# Editing an antibody against ribosomal protein bS20

The starting design is an antibody Fv that sits on a helical, largely basic face of small ribosomal subunit protein bS20 from Puia dinghuensis. All structures and outcomes here are computed, so every statement about binding is a prediction, not a measurement.

Target: MANHKATKKDVRQAEKRRDRNRYYGKTTRNAIRDLRAIKEQKEAGEKMPEVASMIDKLAKKGVIHKNKAANLKSKLARKVNSLAAAK

Starting design: VH: QVQLVQSGAEVKKPGSSVKVSCKASGGHYGVDRFGWVRQAPGQGLEWVGSVSFILGLANYARKFQGRVTITADKSSNIAYMELTSLRFEDTAVYYCARIESTYDEDDDDYVHDYIDVWGQGTTVTVSS VL: QSALTQPPSASGSPGQSVTISCTGTYNDVGYFGGVSWYQQHAGKVPKLMIFEYKKRASGVPDRFSGSKSGNTASLTVSGLQAEDEADYYCSSYDSSSHTIVFGGGTKLTVL

In silico complex, binder last:
Amino acid sequence: MANHKATKKDVRQAEKRRDRNRYYGKTTRNAIRDLRAIKEQKEAGEKMPEVASMIDKLAKKGVIHKNKAANLKSKLARKVNSLAAAK
Amino acid sequence: QVQLVQSGAEVKKPGSSVKVSCKASGGHYGVDRFGWVRQAPGQGLEWVGSVSFILGLANYARKFQGRVTITADKSSNIAYMELTSLRFEDTAVYYCARIESTYDEDDDDYVHDYIDVWGQGTTVTVSS
Amino acid sequence: QSALTQPPSASGSPGQSVTISCTGTYNDVGYFGGVSWYQQHAGKVPKLMIFEYKKRASGVPDRFSGSKSGNTASLTVSGLQAEDEADYYCSSYDSSSHTIVFGGGTKLTVL
Repeated sequence: MANHKATKKDVRQAEKRRDRNRYYGKTTRNAIRDLRAIKEQKEAGEKMPEVASMIDKLAKKGVIHKNKAANLKSKLARKVNSLAAAK
Repeated sequence: QVQLVQSGAEVKKPGSSVKVSCKASGGHYGVDRFGWVRQAPGQGLEWVGSVSFILGLANYARKFQGRVTITADKSSNIAYMELTSLRFEDTAVYYCARIESTYDEDDDDYVHDYIDVWGQGTTVTVSS
Repeated sequence: QSALTQPPSASGSPGQSVTISCTGTYNDVGYFGGVSWYQQHAGKVPKLMIFEYKKRASGVPDRFSGSKSGNTASLTVSGLQAEDEADYYCSSYDSSSHTIVFGGGTKLTVL
């Protein structure tokens, strides 16, 4: 008894959800790229929480697994800390 | 479908400053990164710099470092380029650009930035 | 320092093929392979033709093709038409400085 209108709405919502998730995935990867490009530790440390939040949001939406999110954040934290060591 | 619409032509004296704007419209999602390219009369394309709407970071070509400021207003989807201490050789058409990037899963990094959408250009003339 | 070298001009008769070269360093062309090509008609804004050295942008006819060999990228225009007369710029991307580098441009004349 699924009606035609309800089925079309479900398809449109799934497409919007896939498009939004692809966009946020791309935007998060760009944020990671930008964070990696910062050369000063203070500036990188100030931006790290925002990037970490974007990564966590991807995991919450199911775009990436929570283990990948934890690994990405750990690698980025080590990168940011390495900038202080390079002084 | 994304369109980049730039502010109008400017005539400036040497030593002054110019600020050009670029508004993105027509897309479902915002622009993540804007760039600026200039072209002097009869000359080729020259990279000026870019700004990310994500972290608000700008990168400038070495030639312009210290004279250019590129900023972004994410809420209005507008990018700006300000060039100071203008010289006669700064006379050019200044193009706004949407920067797209390709991602290499093997290198886990973006390997190529390119321009997929250009603004109509803003003519800046530096004349005494 | 790194510059992309293009011939200043190229020409061909209608129906022929013309190849425009873009030579850089290993990091500009060979290793990354991220060359793009832009077409600019006189008095007009540039238009993306090729990215990732060989991929055509949306709406670009398949008579435009890109390739690379060593440190040289090439744009080939086959079946040359009068409207192909334009300036063509190659570019590459320097990921360490996050800058785009352009070649000097090639004026293509259709005889």

Numbering runs sequentially along each chain, and antibody residues are marked heavy or light. In CDR-H1, heavy Y29 and D32 meet target Y23, while heavy R33 pairs with target D34. In CDR-H2, heavy I54, L55 and L57 cover a patch that includes target A31, L35, I38, V51 and M54. CDR-H3 lies along target K26, R29, R33 and R36, and light CDR-L3 reaches target R33 and A37.

## Mutant 1

Does heavy G30R + S52T + E100Y + Y103Q bind more tightly than the starting design?

Result: No, it is predicted to bind far less tightly. No reliable pose emerges. The edits remove heavy E100's salt bridge to target K26 and the ring of heavy Y103 that lies on target R29. They also add bulk at heavy G30 and at heavy S52, which hydrogen-bonds to target D34. Any of these could be responsible.

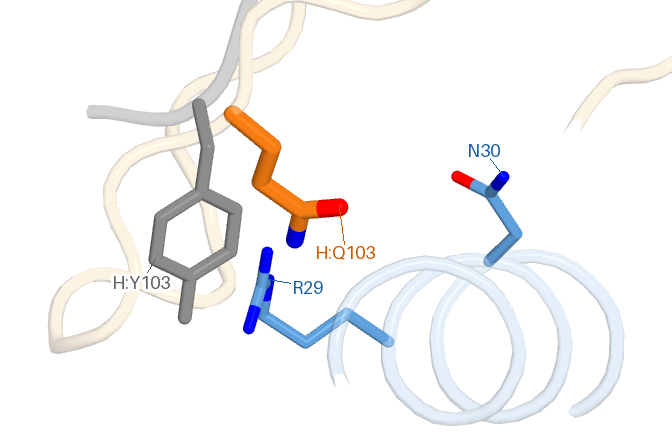
Heavy Y103Q near target R29 and N30, with the old side chain gray, the new one orange and target residues blue. In every panel, a dashed line is a polar contact in that particular model; the text counts only contacts that most of the models share.

## Mutant 2

What happens to binding with heavy L55M + L57V + D109W?

Result: Predicted binding gets much weaker. The model cannot place the antibody with confidence. Heavy L55 fits against target D34, L35, K47 and V51, and heavy L57 against D34 and I38. Flexible methionine and shorter valine may fill this patch poorly, while tryptophan removes an acid near target R36.

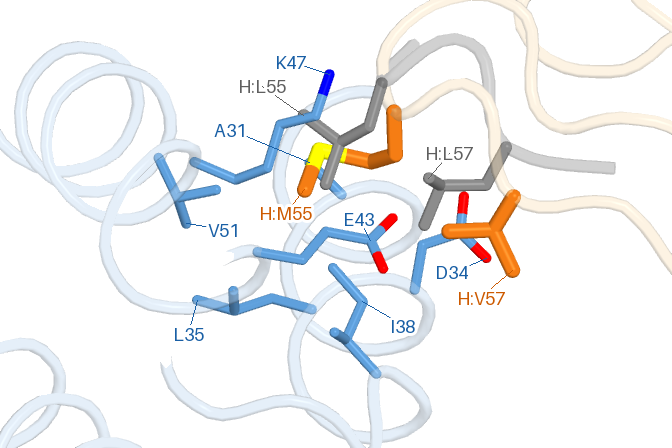
Heavy L55M and L57V near target D34, L35, I38 and V51.

## Mutant 3

If heavy Y29W + R33L + D108Y + Y110W were the only difference from the running best, would binding stay the same?

Result: No, it is predicted to fall sharply. The pose becomes uncertain. Leucine cannot reproduce heavy R33's bonds to target N30 and D34. Larger side chains also arrive at heavy 29, 108 and 110, which contact target Y23, R36 and R29 respectively.

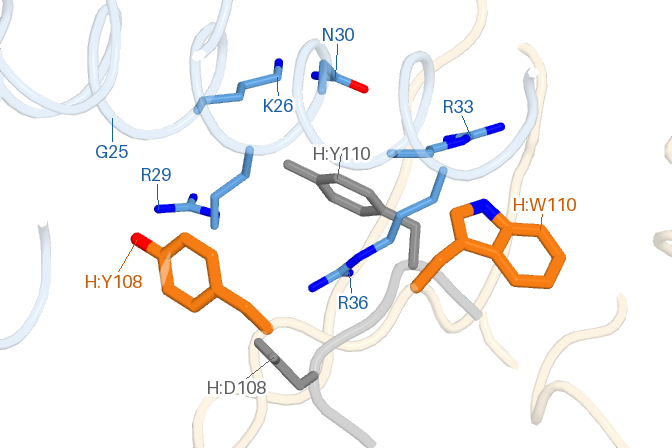
Heavy D108Y and Y110W near target R29, R33 and R36, laid onto the earlier design's pose.

## Mutant 4

Quick check on heavy Y29A + L55I + light S96T: gain, loss or wash?

Result: A large predicted loss. No dependable pose is found. Alanine removes the ring resting on target D19, R20 and Y23, and isoleucine moves the branch point of heavy L55. Light S96 has no stable contact, so the heavy edits are the likelier causes.

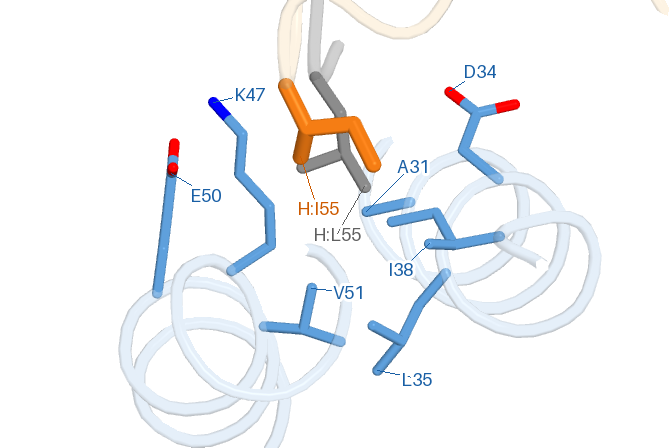
Heavy L55I near target L35, K47 and V51.

## Mutant 5

Does heavy L55Y + S101Y + Y110N + D113S compromise binding?

Result: Yes, severely, according to the prediction. The placement is again unresolved. Heavy S101 and D113 hold target R33 by a hydrogen bond and a salt bridge, and heavy Y110 lies against it. Changing all three plausibly dismantles that site, while tyrosine may crowd heavy position 55.

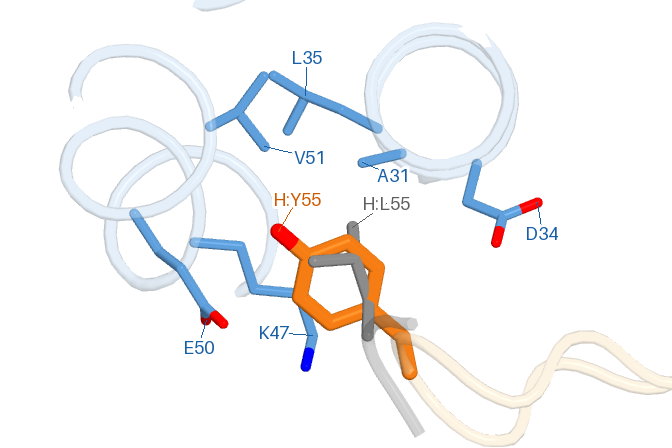
Heavy L55Y near target L35, K47 and V51.

## Mutant 6

Does heavy L55K + L57Y + D113N bind more tightly than the running best?

Result: No, it is expected to bind much less tightly. There is no trustworthy pose. Lysine brings a positive charge to a greasy patch beside target K47, and tyrosine enlarges heavy L57. Asparagine keeps heavy D113's shape but lacks the charge that pairs with target R33.

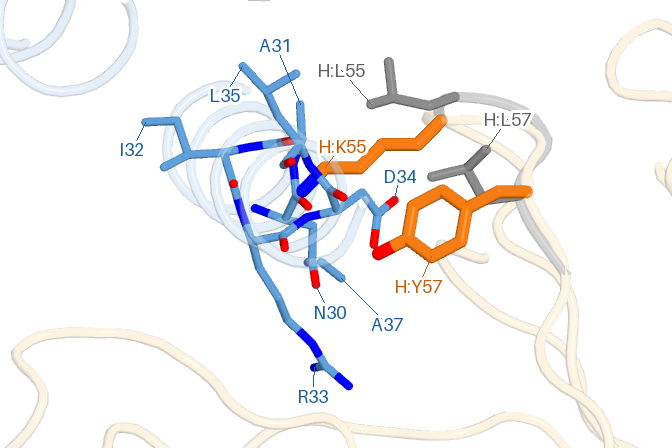
Heavy L55K and L57Y near target A31, D34 and L35, laid onto the earlier design's pose.

## Mutant 7

What happens to binding with heavy S101N + D108G + D113E + light S96G?

Result: Predicted binding gets weaker. Heavy E113 keeps the salt bridge to target R33, and heavy G108 keeps the backbone bond to R36. Heavy N101, however, bonds to target N30 instead of R33. Heavy L55 loses target L35 and heavy Y110 loses R29 and N30, suggesting a looser fit. Light 96 still makes no lasting contact.

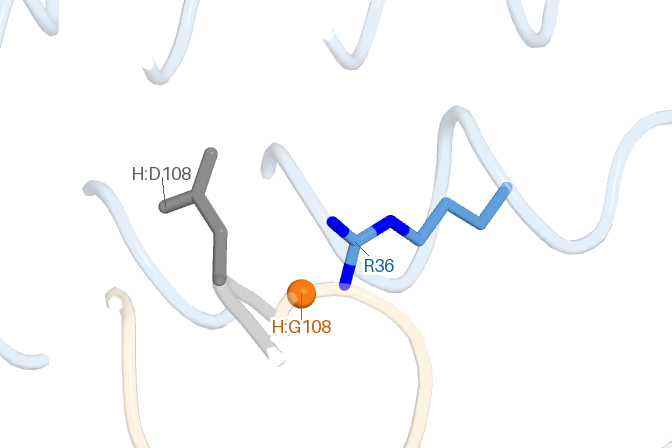
Heavy D108G near target R36, with the old binder laid onto the new pose.

## Mutant 8

With heavy S52T + S101R + D108N + Y110W, would binding stay the same?

Result: No, a steep decrease is predicted. The model settles on no pose. Arginine replaces a serine that bonds to target R33, inviting repulsion, and asparagine removes an acid near target R36. The added bulk at heavy 52 and 110 may also matter.

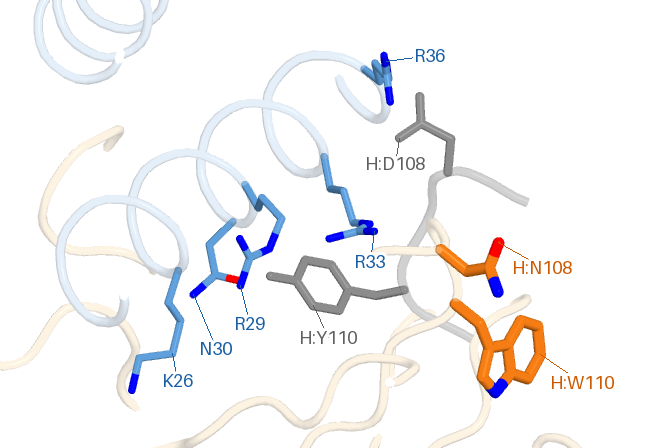
Heavy Y110W and D108N near target R29, R33 and R36.

## Mutant 9

Is heavy S52R + Y110H + D113S a gain, a loss or a wash?

Result: A large predicted loss. The complex is too uncertain to read. Arginine might seem suited to target D34, but it may not fit where small heavy S52 does. Heavy 113 also gives up its charge beside target R33, and histidine offers less surface than heavy Y110.

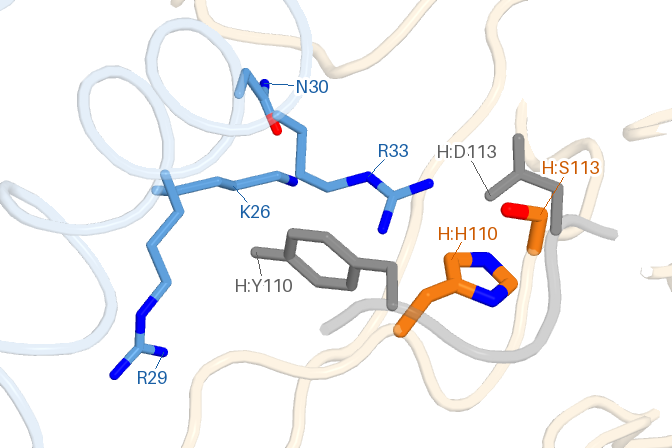
Heavy Y110H and D113S near target R29, N30 and R33.

## Mutant 10

Does heavy R33N + S52V + L55W + Y103F compromise binding?

Result: Yes, the predicted damage is large. No convincing pose remains. Target D34 loses both its salt bridge to heavy R33 and the hydroxyl of heavy S52. Tryptophan may overfill heavy position 55, whereas phenylalanine keeps the ring that meets target R29.

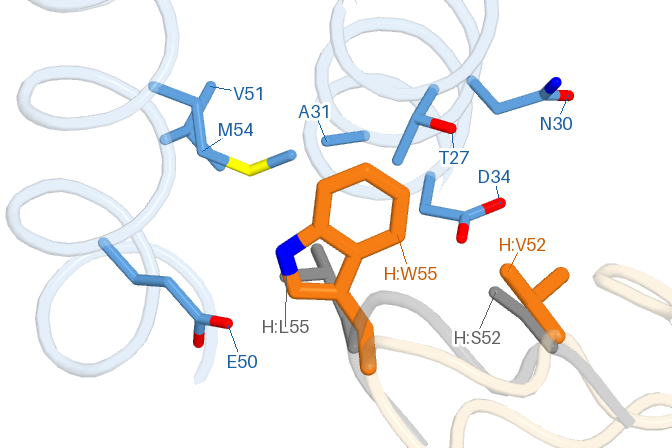
Heavy L55W and S52V near target A31, D34 and V51, laid onto the earlier design's pose.

## Mutant 11

Does heavy D32R + D106E + Y110G + light Y53D bind more tightly than the running best?

Result: Yes, it is predicted to bind more tightly. Heavy R32 trades hydrogen bonds to target Y23 and T27 for packing along Y23, K26 and T27, despite the like charge of K26. Glycine gives up heavy Y110's contacts, and heavy V111 now lies against target R33, perhaps because the loop can rearrange. That tyrosine is therefore dispensable in this setting.

Heavy E106 only grazes the target near K68, and light D53 has no stable contact. No edit can be credited alone, and all four carry forward in the new running best.

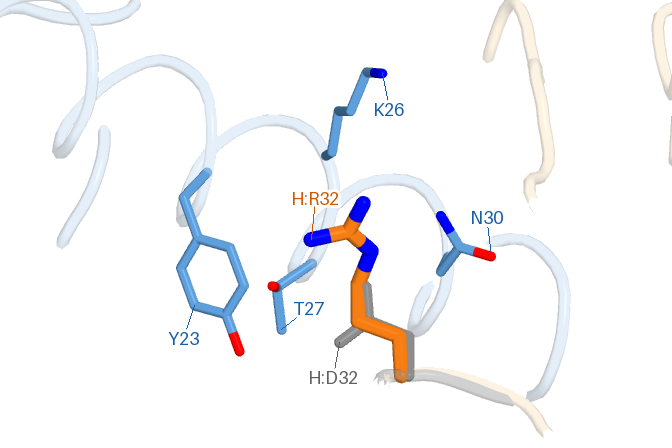
Heavy D32R near target Y23, K26, T27 and N30.

## Mutant 12

What happens to binding with heavy R33E + I54R + S101H + V111K?

Result: Predicted binding weakens greatly. The pose cannot be resolved. Glutamate faces acidic target D34, and lysine faces basic target R33, so both could be repelled. Arginine also replaces the compact heavy I54 on target T27, N30 and A31, and histidine enlarges heavy S101.

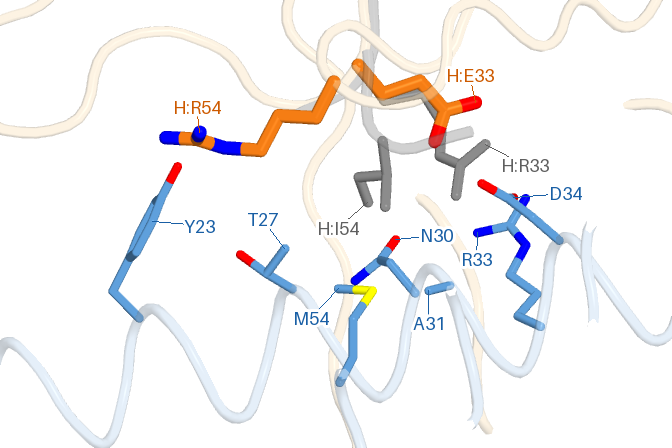
Heavy I54R and R33E near target T27, A31 and D34, laid onto the earlier design's pose.

## Mutant 13

With heavy Y29W + R32S + Y103M + E105Y, would binding stay the same?

Result: No, it is predicted to decrease. Heavy W29 adds target D19 and R20, and heavy Y105 reaches L58 and I64. Yet heavy S32 scarcely reaches the target, heavy 105 loses its salt bridge to K68, and heavy M103 loses the tyrosine's bond to R36. The extra hydrophobic contact apparently does not compensate.

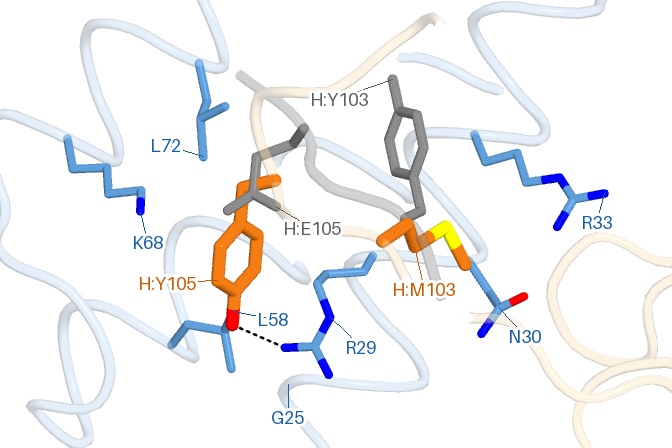
Heavy E105Y and Y103M near target R29, R33, K68 and L72.

## Mutant 14

Quick check on heavy H28P + R32P + S101A + light H98R: gain, loss or wash?

Result: A predicted loss. Heavy P32 only brushes the helix that arginine covered, and heavy A101 cannot hydrogen-bond to target R33. These losses probably outweigh light R98's closer contact with target A37. Heavy 28 has no stable contact either way.

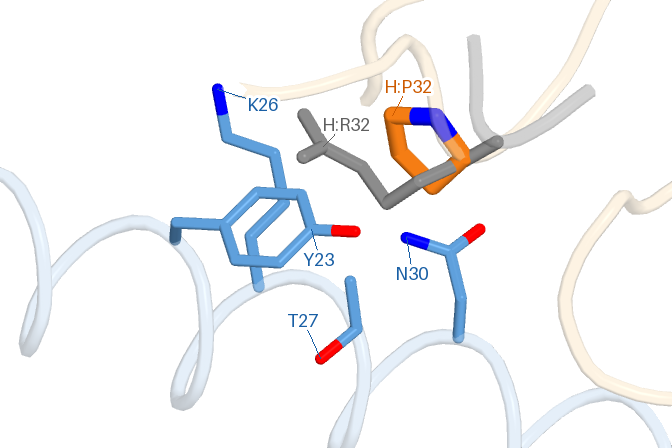
Heavy R32P near target Y23, K26, T27 and N30.

## Mutant 15

Does heavy V31P + E105K + H112D + light H98R compromise binding?

Result: No, it is a predicted improvement. Light R98 rests on target A37, although close to R33's like charge, and heavy Y103 gains a bond to the backbone of target N30. Heavy K105 gives up the glutamate's contacts, including the K68 salt bridge, and heavy D108 loses its bridge to target R36. Heavy P31 and D112 make no lasting contact. The contacts do not readily explain the gain. All four edits join the running best.

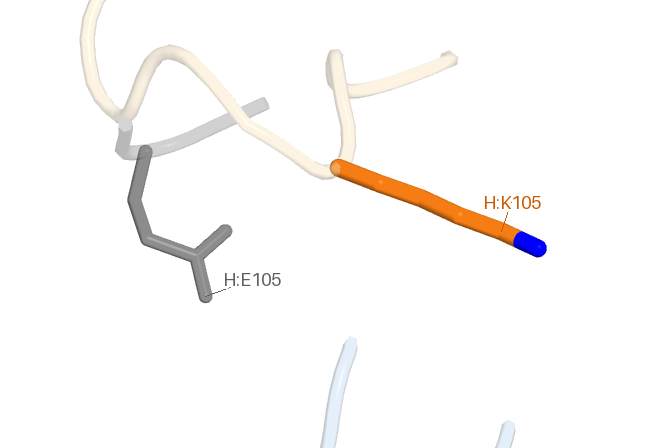
Heavy E105K, with the old binder laid onto the new pose and no target residue close enough to draw.

## Mutant 16

Does heavy G30P + I99V + light S95R bind more tightly than the running best?

Result: Yes, tighter binding is predicted. Heavy P30 keeps the backbone bond to target Y23, while heavy V99 and light R95 have no stable contact. Heavy R32 now bonds to target T27 and is no longer close to K26's charge. Heavy S101 bonds to target N30, and heavy L55 shifts from target D34 and L35 toward E50. Consecutive prolines may stiffen CDR-H1 helpfully, though that is untested. All three edits carry forward.

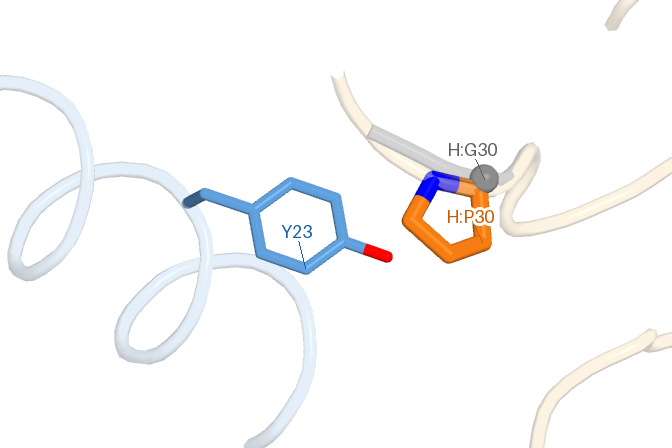
Heavy G30P near target Y23.

## Mutant 17

What happens to binding with heavy Y29R + R32D + D109E + D113T?

Result: Predicted binding gets much weaker. Heavy E109 keeps the salt bridge to target R36, but heavy T113 loses the one to R33. Heavy R29 drops the bond to target R20's backbone, and heavy D32 no longer covers Y23 and K26. Heavy S52 also lets go of target D34. New bonds to target K26 and K68 seem insufficient to offset this.

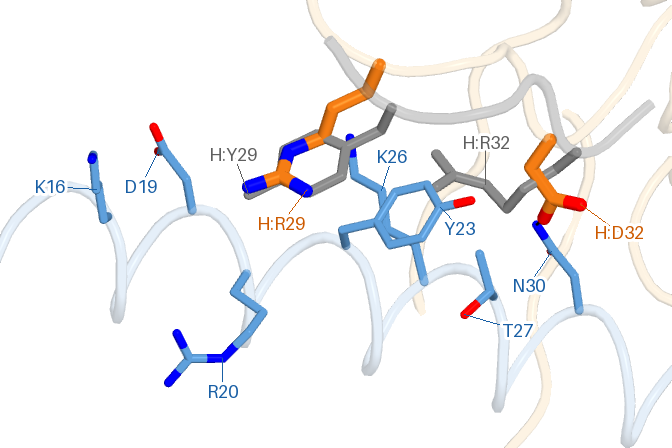
Heavy Y29R and R32D near target R20, Y23, T27 and N30.

## Mutant 18

With heavy I54L + L55Y + L57I + D107E, would binding stay the same?

Result: No, a large decrease is predicted. Heavy L54 loses target N30 and M54 and only grazes T27. Heavy Y55 reaches target M54 but loses V51 and the backbone bond to K47, while heavy I57 loses target I38. Heavy E107 keeps its backbone bond to target R29. This suggests that shape matters in CDR-H2 as well as hydrophobicity.

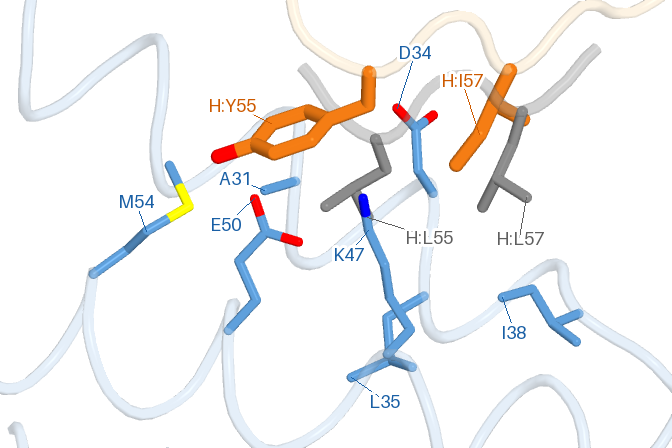
Heavy L55Y and L57I near target A31, I38, K47 and M54.

## What this target wants

The best design overall is mutant 16, which includes the edits of mutants 11 and 15. It has a confidently modelled interface and is predicted to bind far better than the start.

Final design: VH: QVQLVQSGAEVKKPGSSVKVSCKASGGHYPPRRFGWVRQAPGQGLEWVGSVSFILGLANYARKFQGRVTITADKSSNIAYMELTSLRFEDTAVYYCARVESTYDKEDDDGVDDYIDVWGQGTTVTVSS VL: QSALTQPPSASGSPGQSVTISCTGTYNDVGYFGGVSWYQQHAGKVPKLMIFEDKKRASGVPDRFSGSKSGNTASLTVSGLQAEDEADYYCSSYDRSSRTIVFGGGTKLTVL

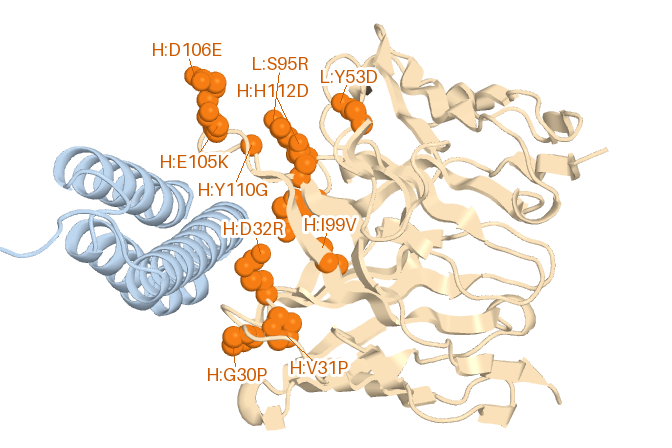
The final complex, with the target pale blue, the binder pale orange and side chains that differ from the start as orange spheres.

Because edits always came in groups, these preferences are inferences. Along target R20 to N30, the predictions favor aromatic heavy Y29 and Y103 and the long side chain of heavy R32, with prolines accepted at heavy 30 and 31. At target D34, they favor heavy R33's positive charge and heavy S52's small hydroxyl. On the patch around target A31, I38, V51 and M54, they favor the original aliphatic heavy I54, L55 and L57.

For the target's basic residues, they favor acids: heavy D113 at R33, heavy D109 at R36 and heavy D108 at K68. Small, polar heavy S101 bonds to target N30, while heavy V111 and light Y93 help hold target R33.

The predictions argue against reshaping CDR-H2, neutralizing heavy D113, replacing heavy R33 and shortening heavy R32, since every mutant doing so fared worse. They leave more freedom at heavy 105 and 110 and at positions with no direct target contact.